# Helix and strand contacts of a minibinder on a plant glycosyltransferase domain

A phenylalanine marked the site on the target, a UDP-glycosyltransferases domain-containing protein from Mesangiospermae. Its ring met the first helix of a 90-residue minibinder, while the strand carrying it paired with the binder's second strand. All structures were computed, so every effect on binding is a prediction and not a measurement.

Target sequence: MGNMKCTRPKIILVPYPAQGHVTPMLKLAAAFNNRGFDTIMITPEYIHHQIVSYIEPKDQILCMPIPDGLDKDTPRDFFAIEMAMEKNMPVHLEGMVHKLDEDGEVVCVVVDLLASWAIEVANRCRVPVAGFWPAMLATYQMIAAIPDMVRTGLISDTG

Starting binder: RKPYIMEVIDILLEVISDDFKENLEERGNDGGDEAFEEILEALEEFREKVEEALEDESGDRKPKTAEVEVKEDDDDDDFFKSVLIFFSPN

Modelled complex:
């Protein structure tokens, strides 16, 4: 009882919604959780139940879906997801961060750099943000082969 | 809060370095030692930059940032690659 943390600080994790990016992000979330942080994984609604099925119950990772703003009939291919992330999802993430950080409990937002749209959202919410390539956790060579849209995301305005 | 940020960064870097080391061991990569050491150096540089950014307590209201880039030796003039970034408002 005497060594208990009265409140657990929160970390919000925002993966790029692709299989090879979500799995490393879940590994990271579990590591934070084991070290005394409450972890919240943010995903687009269309893959939410699939991601939840990958979470082991003992890891206690909370996964919260947000709408992508696309019609149900729209195939979720690369271009549709890119549009949703840039155009539709930021307002929903901003609302979620604001709610979770009501008492200043969110200490950091951890972002997949391929989901760089979330960096601007975290900045608008006045929450520290750290970004990295989850592909680093599998192979370094993928960074060198990433197309121009990632380079464009890295050059997006930083105040 | 500021005390938690360095702990978050340390955990992030530990997960990255541990996983990268495991992948190299599985592949038996002959040239991987140099790439692994470059990654370790970049991770340590990033950690130092974050610590410096947080230590700067001047009244300057500019955001505190840290960034690490990996340079490729493959003769690419317009290639920018950031592998780790950090922003802190204020």
């Amino acid at each position: 009882m005497g060594n208990m943390k009265c409140t657990r600080p929160k970390i919000i994790l925002v993966p790029y919604p692709a299989q090879g990016h979500v799995t490393p992000m879940l590994k990271l979330a579990a590591a934070f959780n084991n070290r005394g942080f409450d972890t919240i994984m943010i995903t687009p609604e269309y893959i939410h139940h699939q991601i939840v099925s990958y979470i082991e119950p003992k890891d206690q990772i909370l996964c919260m879906p947000i709408p992508d703003g696309l019609d149900k009939d729209t195939p979720r291919d690369f271009f549709a997801i890119e549009m949703a992330m840039e155009k539709n999802m930021p307002v929903h993430l901003e609302g979620m961060v604001h709610k979770l950080d009501e008492d200043g409990e969110v200490v950091c937002v951890v972002v997949d750099l391929l989901a760089s749209w979330a960096i601007e959202v975290a900045n608008r919410c006045r929450v520290p943000v750290a970004g990295f390539w989850p592909a680093m956790l599998a192979t370094y060579q993928m960074i060198a082969a990433i197309p121009d849209m990632v380079r464009t995301g890295l050059i997006s305005d930083t105040g | 809060r500021k005390p938690y940020i360095m702990e978050v960064i340390d955990i992030l870097l530990e997960v990255i370095s541990d996983d990268f080391k495991e992948n190299l061991e599985e592949r038996g990569n002959d040239g991987g030692d140099e790439a692994f050491e470059e990654i370790l150096e970049a991770l340590e540089e990033f950690r130092e930059k974050v610590e410096e950014a947080l230590e700067d307590e001047s009244g300057d209201r500019k955001p505190k940032t840290a960034e690490v880039e990996v340079k490729e030796d493959d003769d690419d003039d317009d290639f920018f690659k950031s592998v780790l970034i950090f922003f802190s408002p204020n």

Each mutant was made from the reference, meaning the best binder up to that point.

## The paired strand and its neighboring helix

The first mutant was I39→V/P63→I/P89→Y. Of these residues only P89, in the terminal loop, had steady contacts, lying against target R126, V127 and P128. The mutant showed essentially unchanged predicted binding and was not retained. Y89 kept only P128, and the backbone bond to target G131 passed from binder I85 to F86, suggesting that the strand could pair in more than one register.

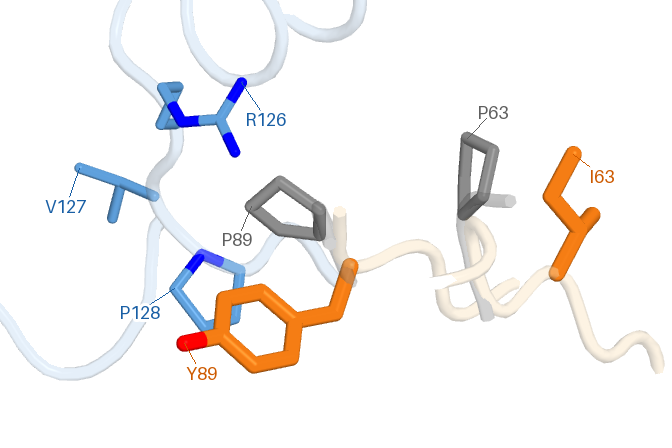
P89→Y and P63→I with target R126, V127 and P128; old side chains are gray, new ones orange and target residues blue. Only one of the repeated predictions is pictured each time, with dashes for its possible hydrogen bonds; the text follows the consensus of the predictions, so the two can differ.

L12→A/E14→D/I16→V/F87→A shortened interface side chains. In helix 1, L12 had touched target L28 and F132, E14 had formed a salt bridge with target R35, and I16 had met target F132 and L137. On strand 2, F87 had rested on target I119 and V129. This was likely a poorer binder than the reference. The shorter helix residues only grazed the target and A87 lost steady contact, so reduced packing was a plausible cause.

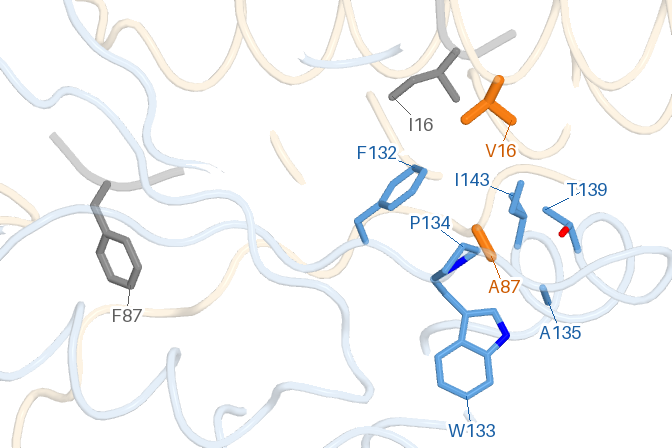
F87→A and I16→V in overlay, with target F132, W133, T139 and I143.

I11→E/N23→Y/F86→N replaced binder I11, which sat among target A31, F32, R35 and F37, along with N23 and F86, which touched target A138 and P128, respectively. Predicted binding fell far below that of the reference. No reliable pose emerged, although a charge in the largely nonpolar surroundings of position 11 may have been costly.

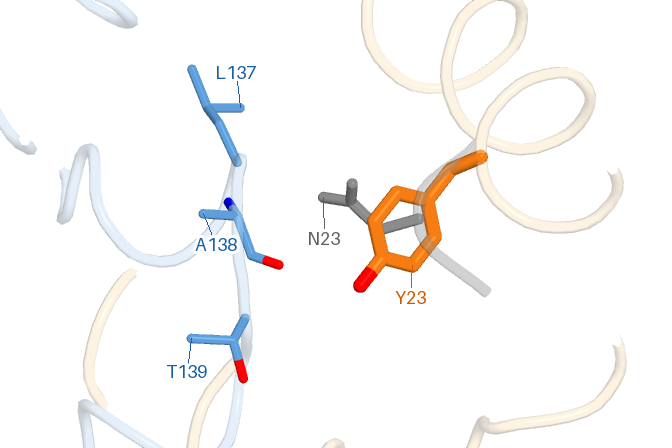
N23→Y overlaid on the reference pose, with target L137, A138 and T139.

In Y4→T/V8→E/F20→M/F79→Y, Y4 had lain against target P9, F37 and V107, and V8 against target I11, F32, F37 and C108. Both phenylalanines had made only glancing contact. The mutant showed much poorer predicted binding and could not be placed with confidence. Burial of glutamate at position 8 and loss of the ring at position 4 were both possible causes.

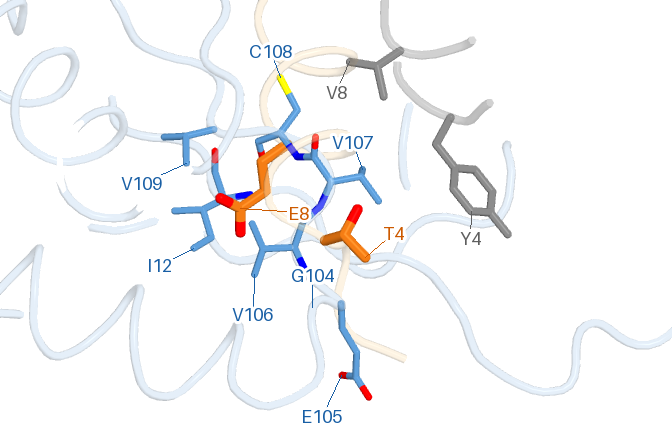
V8→E and Y4→T overlaid on the reference pose, with target I12, V107 and C108.

L12→M/I39→L/F79→W exchanged hydrophobic residues for others. L12 had contacted target L28 and F132, F79 had brushed target I143, and I39 had no steady partner. The mutant was likely on par with the reference, which was kept. M12 reached target L28 and A130, suggesting that a flexible side chain of similar size could stand in for leucine.

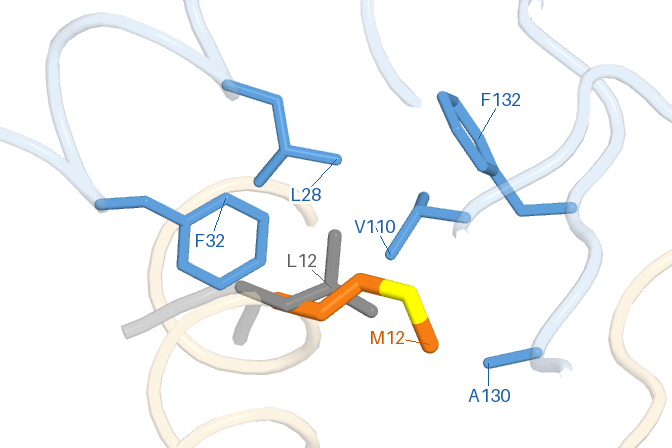
L12→M with target L28, F32, A130 and F132.

F87→D/S88→D/P89→L altered the end of strand 2 and the following loop, which had covered target I119 and R126 through V129. Modeled binding underperformed the reference by a wide margin. D87 only skimmed target R126, its mutated neighbors lost contact, and binder V83 replaced I85 as the backbone partner of target G131. Adjacent aspartates, which favor strands poorly, may have disturbed the pairing.

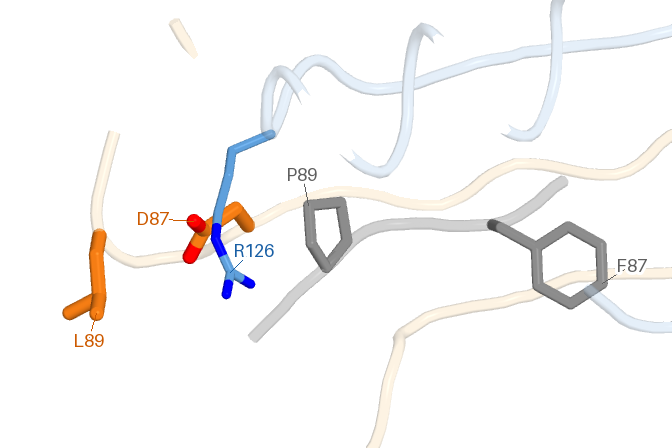
F87→D and P89→L in overlay, with target R126.

## The hydrophobic face of helix 1 and the side chains of strand 2

Y4→F/V8→A/V15→F redistributed bulk along helix 1. Y4 and V8 had shared the patch around target F37, while V15 had touched only target L28. The mutant showed better predicted binding and became the reference. F4 preserved the tyrosine's contacts, A8 kept only F37, and F15 spread across target P24, K27, L28 and F132. The pose shifted, bringing helix 2 against target V150 and T152 and breaking the salt bridge between binder D19 and target K27. Broader packing by F15 offered an explanation, but no mutation was tested alone.

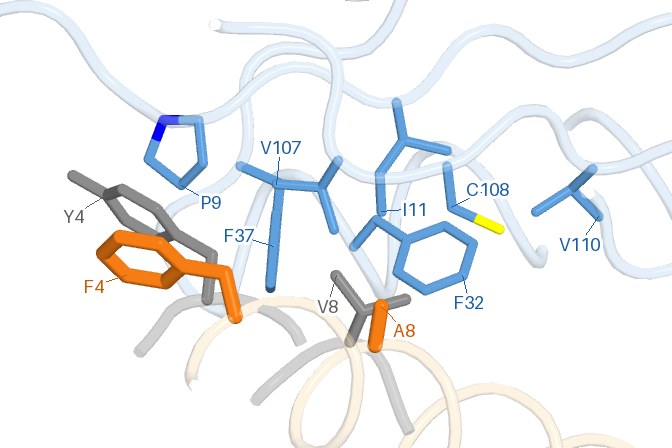
V8→A and Y4→F with target P9, I11, F32, F37 and V107.

K81→T/I85→V/F87→E changed strand 2, where K81 had touched target W133, I85 target L113, I119 and G131, and F87 target I119 and V129. This binder was likely level with the reference and was not carried forward. Side-chain packing diminished, but the backbone bonds to target G131 and V129 survived, and E87 hydrogen-bonded to target N123. Pairing therefore seemed to matter more here than hydrophobic bulk.

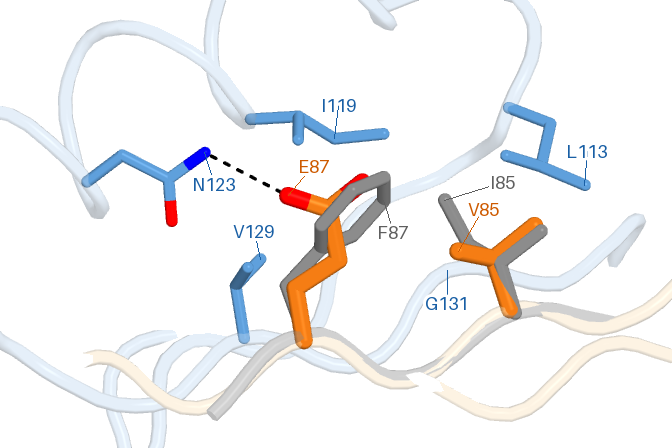
I85→V and F87→E with target L113, I119, N123, V129 and G131.

I11→V/L12→D/I16→W/A35→E affected binder I11, beside target F32 and F37, and L12 and I16, both on target F132. A35, in helix 2, had grazed target A144 and A145. Computed binding trailed the reference by far, with no dependable pose. Aspartate facing target L28 and F132 was a likely liability, though the large tryptophan could also have interfered.

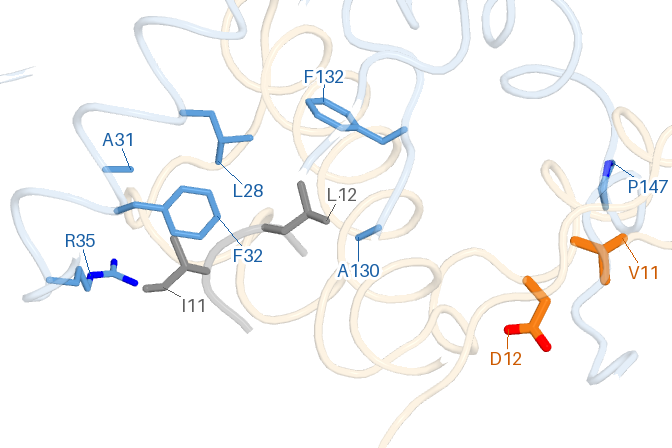
I11→V and L12→D overlaid on the reference pose, with target L28, A31, F32 and F132.

In L12→A/F15→Y/F46→I, both helix 1 residues had rested on target L28 and F132, and F46 had lightly touched target T152. The mutant showed much weaker predicted binding, and its placement was uncertain. Alanine may have left a gap while tyrosine brought a hydroxyl into the same nonpolar patch.

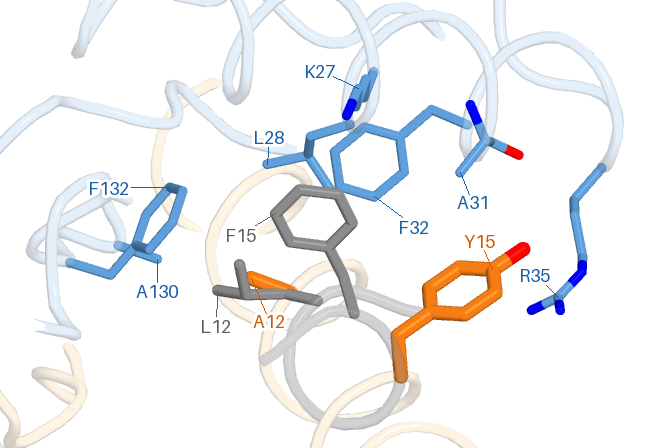
F15→Y and L12→A overlaid on the reference pose, with target K27, L28 and F132.

A8→W/G31→V/E69→D/I85→Q spanned the binder. A8 had touched target F37, E69 on strand 1 had formed backbone and ionic bonds with target R151, and I85 had met target L113, I119 and G131. Loop residue G31 had no steady partner. This was likely a far poorer binder than the reference. Without a trustworthy pose the cause remained open, but tryptophan may have overfilled a space that had accommodated valine and alanine.

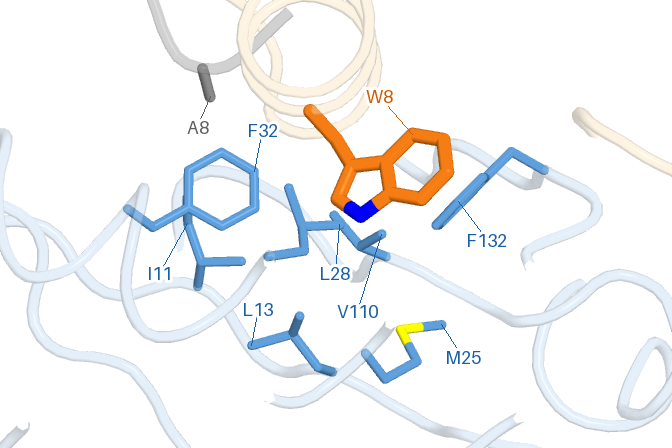
A8→W overlaid on the reference pose, with target I11, L28, F32 and V110.

R1→S/I5→V/V83→A/F87→E came next. R1 had been free of the target, I5 had touched target V107, V83 had paired with target W133 and leaned on target Y140, and F87 had covered target I119 and V129. Predicted binding outperformed the reference, and this mutant took its place. V5 kept V107, A83 met target M142, and E87 again bonded to target N123 while staying paired with V129. In the shifted pose, binder D19 hydrogen-bonded to target T139, and binder F20 settled against target T139 and I143. Smaller side chains may have allowed this fit, though individual contributions were not separated.

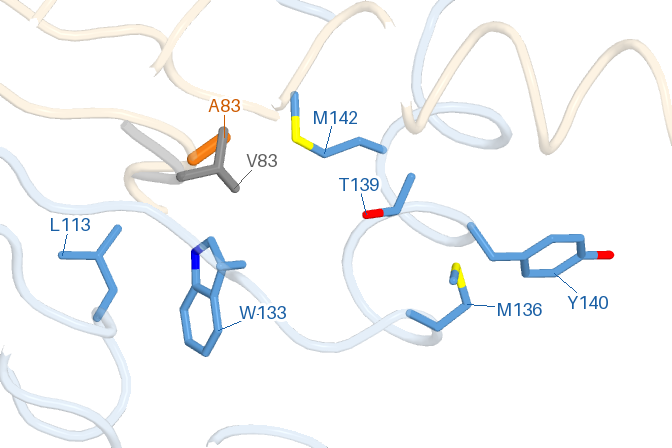
V83→A with target W133, M136, Y140 and M142.

## Helix 2, the loops and the central contacts

In L12→F/A53→V/I85→R/F86→L, L12 had contacted target L28 and F132, I85 target G131, and F86 target P128, while A53 had just reached target L154. The mutant showed much poorer predicted binding and gave no credible pose. Crowding at position 12, a long charged side chain at 85 or loss of the ring at 86 could each have contributed.

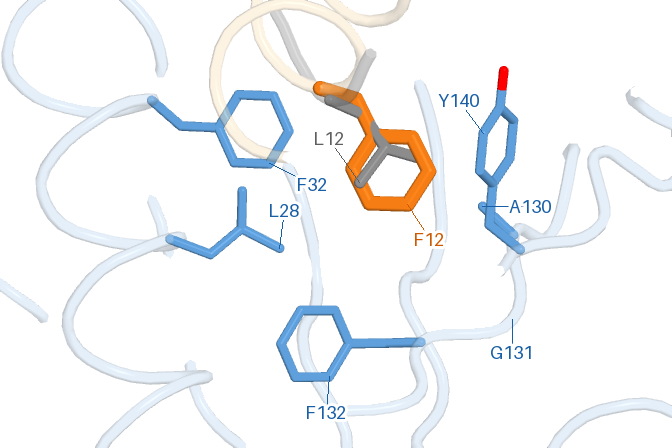
L12→F with target L28, F32, A130 and F132.

E45→Q/A53→L/R61→L/F86→N removed the charges that had linked E45 to target R151 and R61 to target D157, and changed the residues beside target L154 and P128. The result was likely a far weaker binder than the reference, with an unresolved position on the target. Lost salt bridges may have mattered, but F86→N had also appeared in an earlier, sharply poorer mutant, and asparagine is a weak strand former.

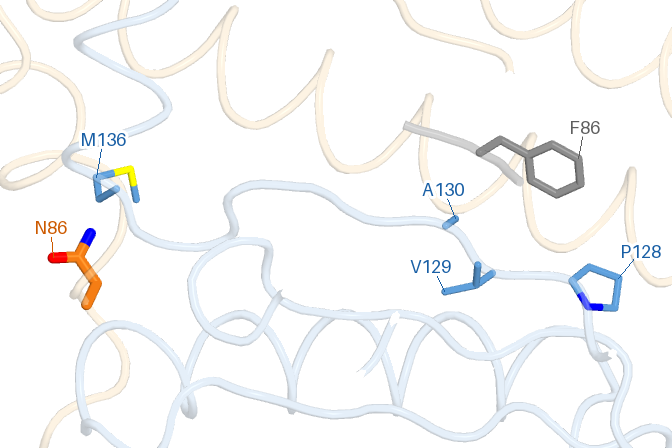
F86→N overlaid on the reference pose, with target P128, V129 and A130.

P3→A/R61→L/S88→H again replaced the loop arginine that bridged to target D157, this time with residues that had no steady contacts. Modeled binding paralleled the reference, which stayed in place. L61 left the target, H88 brushed target P128, and binder F20 moved to target Y140. The salt bridge thus appeared dispensable, making R61→L an unlikely sole cause of the preceding loss.

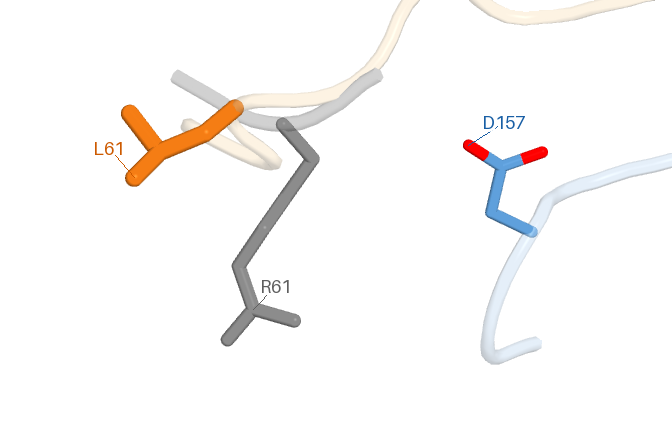
R61→L with target D157.

L12→P/K49→Q/S82→Q replaced L12, on target L28 and F132, K49, on target G153, and S82, hydrogen-bonded to target W133. The mutant showed far poorer predicted binding. It adopted a different pose, with P12 grazing target W133 and Q82 contacting target A18, Q19 and G20. Proline, which lacks a backbone amide hydrogen, probably disrupted helix 1.

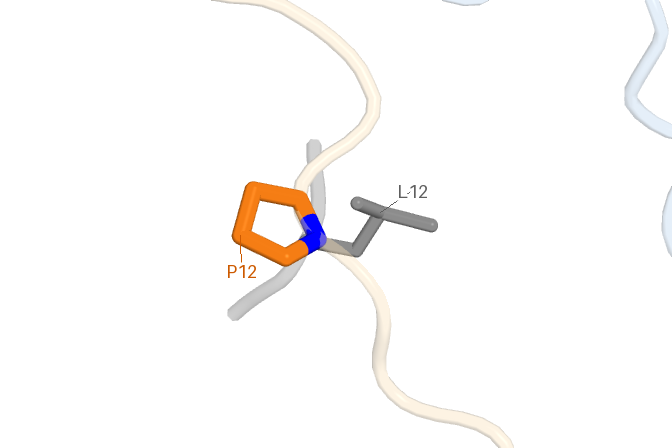
L12→P, with the reference binder overlaid on the mutant.

F4→Y/E7→S/A8→G/E14→R altered helix 1, where F4 had touched target P9 and V107, E7 and A8 had met target F37, and E14 had bridged to target R35. Predicted binding greatly underperformed the reference. The binder lay differently, with positions 4, 7 and 8 disengaged and the R14 backbone bonded to target G131. Since tyrosine had fitted at position 4 in the starting design, helix destabilization by glycine and repulsion from target R35 were likelier explanations.

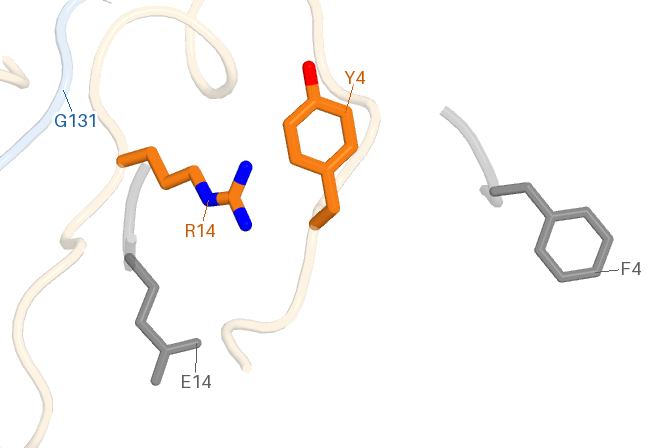
F4→Y and E14→R in overlay, with target G131.

## The whole interface

The best design carried R1→S/Y4→F/I5→V/V8→A/V15→F/V83→A/F87→E. It was predicted to bind far better than the starting binder, and its interface was modeled with confidence.

Final binder: SKPFVMEAIDILLEFISDDFKENLEERGNDGGDEAFEEILEALEEFREKVEEALEDESGDRKPKTAEVEVKEDDDDDDFFKSALIFESPN

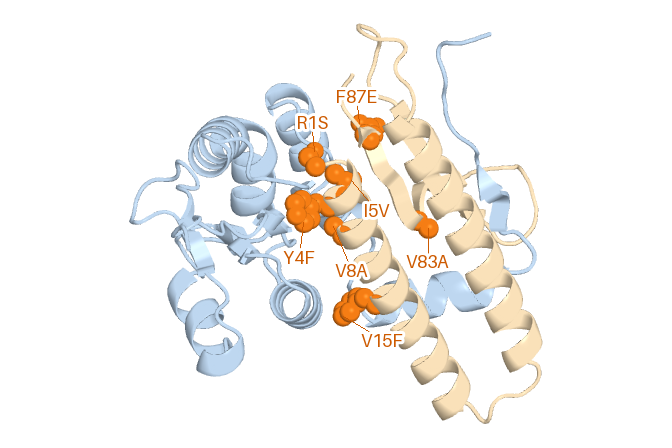
The final complex, with the target pale blue, the binder pale orange and side chains that differ from the start as orange spheres.

The predictions favored a hydrophobic helix face running from target P9 and F37 to L28 and F132. On the binder, this meant an aromatic ring at position 4, a small nonpolar residue at 8, isoleucine at 11 and 16, leucine or methionine at 12 and phenylalanine at 15, with glutamate at 14 facing target R35. They also favored backbone pairing of binder positions 85 and 87 with target G131 and V129. Isoleucine or valine suited 85, phenylalanine or glutamate suited 87, and the best design had alanine at 83 and phenylalanine at 86. Helix 2 and strand 1 extended the interface along target I146 to I155.

Mutations to avoid, with the caveat that each came with others, included acidic residues at binder positions 8, 11 and 12, tryptophan or glycine at 8, and alanine, phenylalanine or proline at 12. The predictions likewise disfavored designs with a reversed charge at 14, tyrosine at 15, long polar residues at 85, a replacement for F86 or adjacent aspartates at the end of strand 2.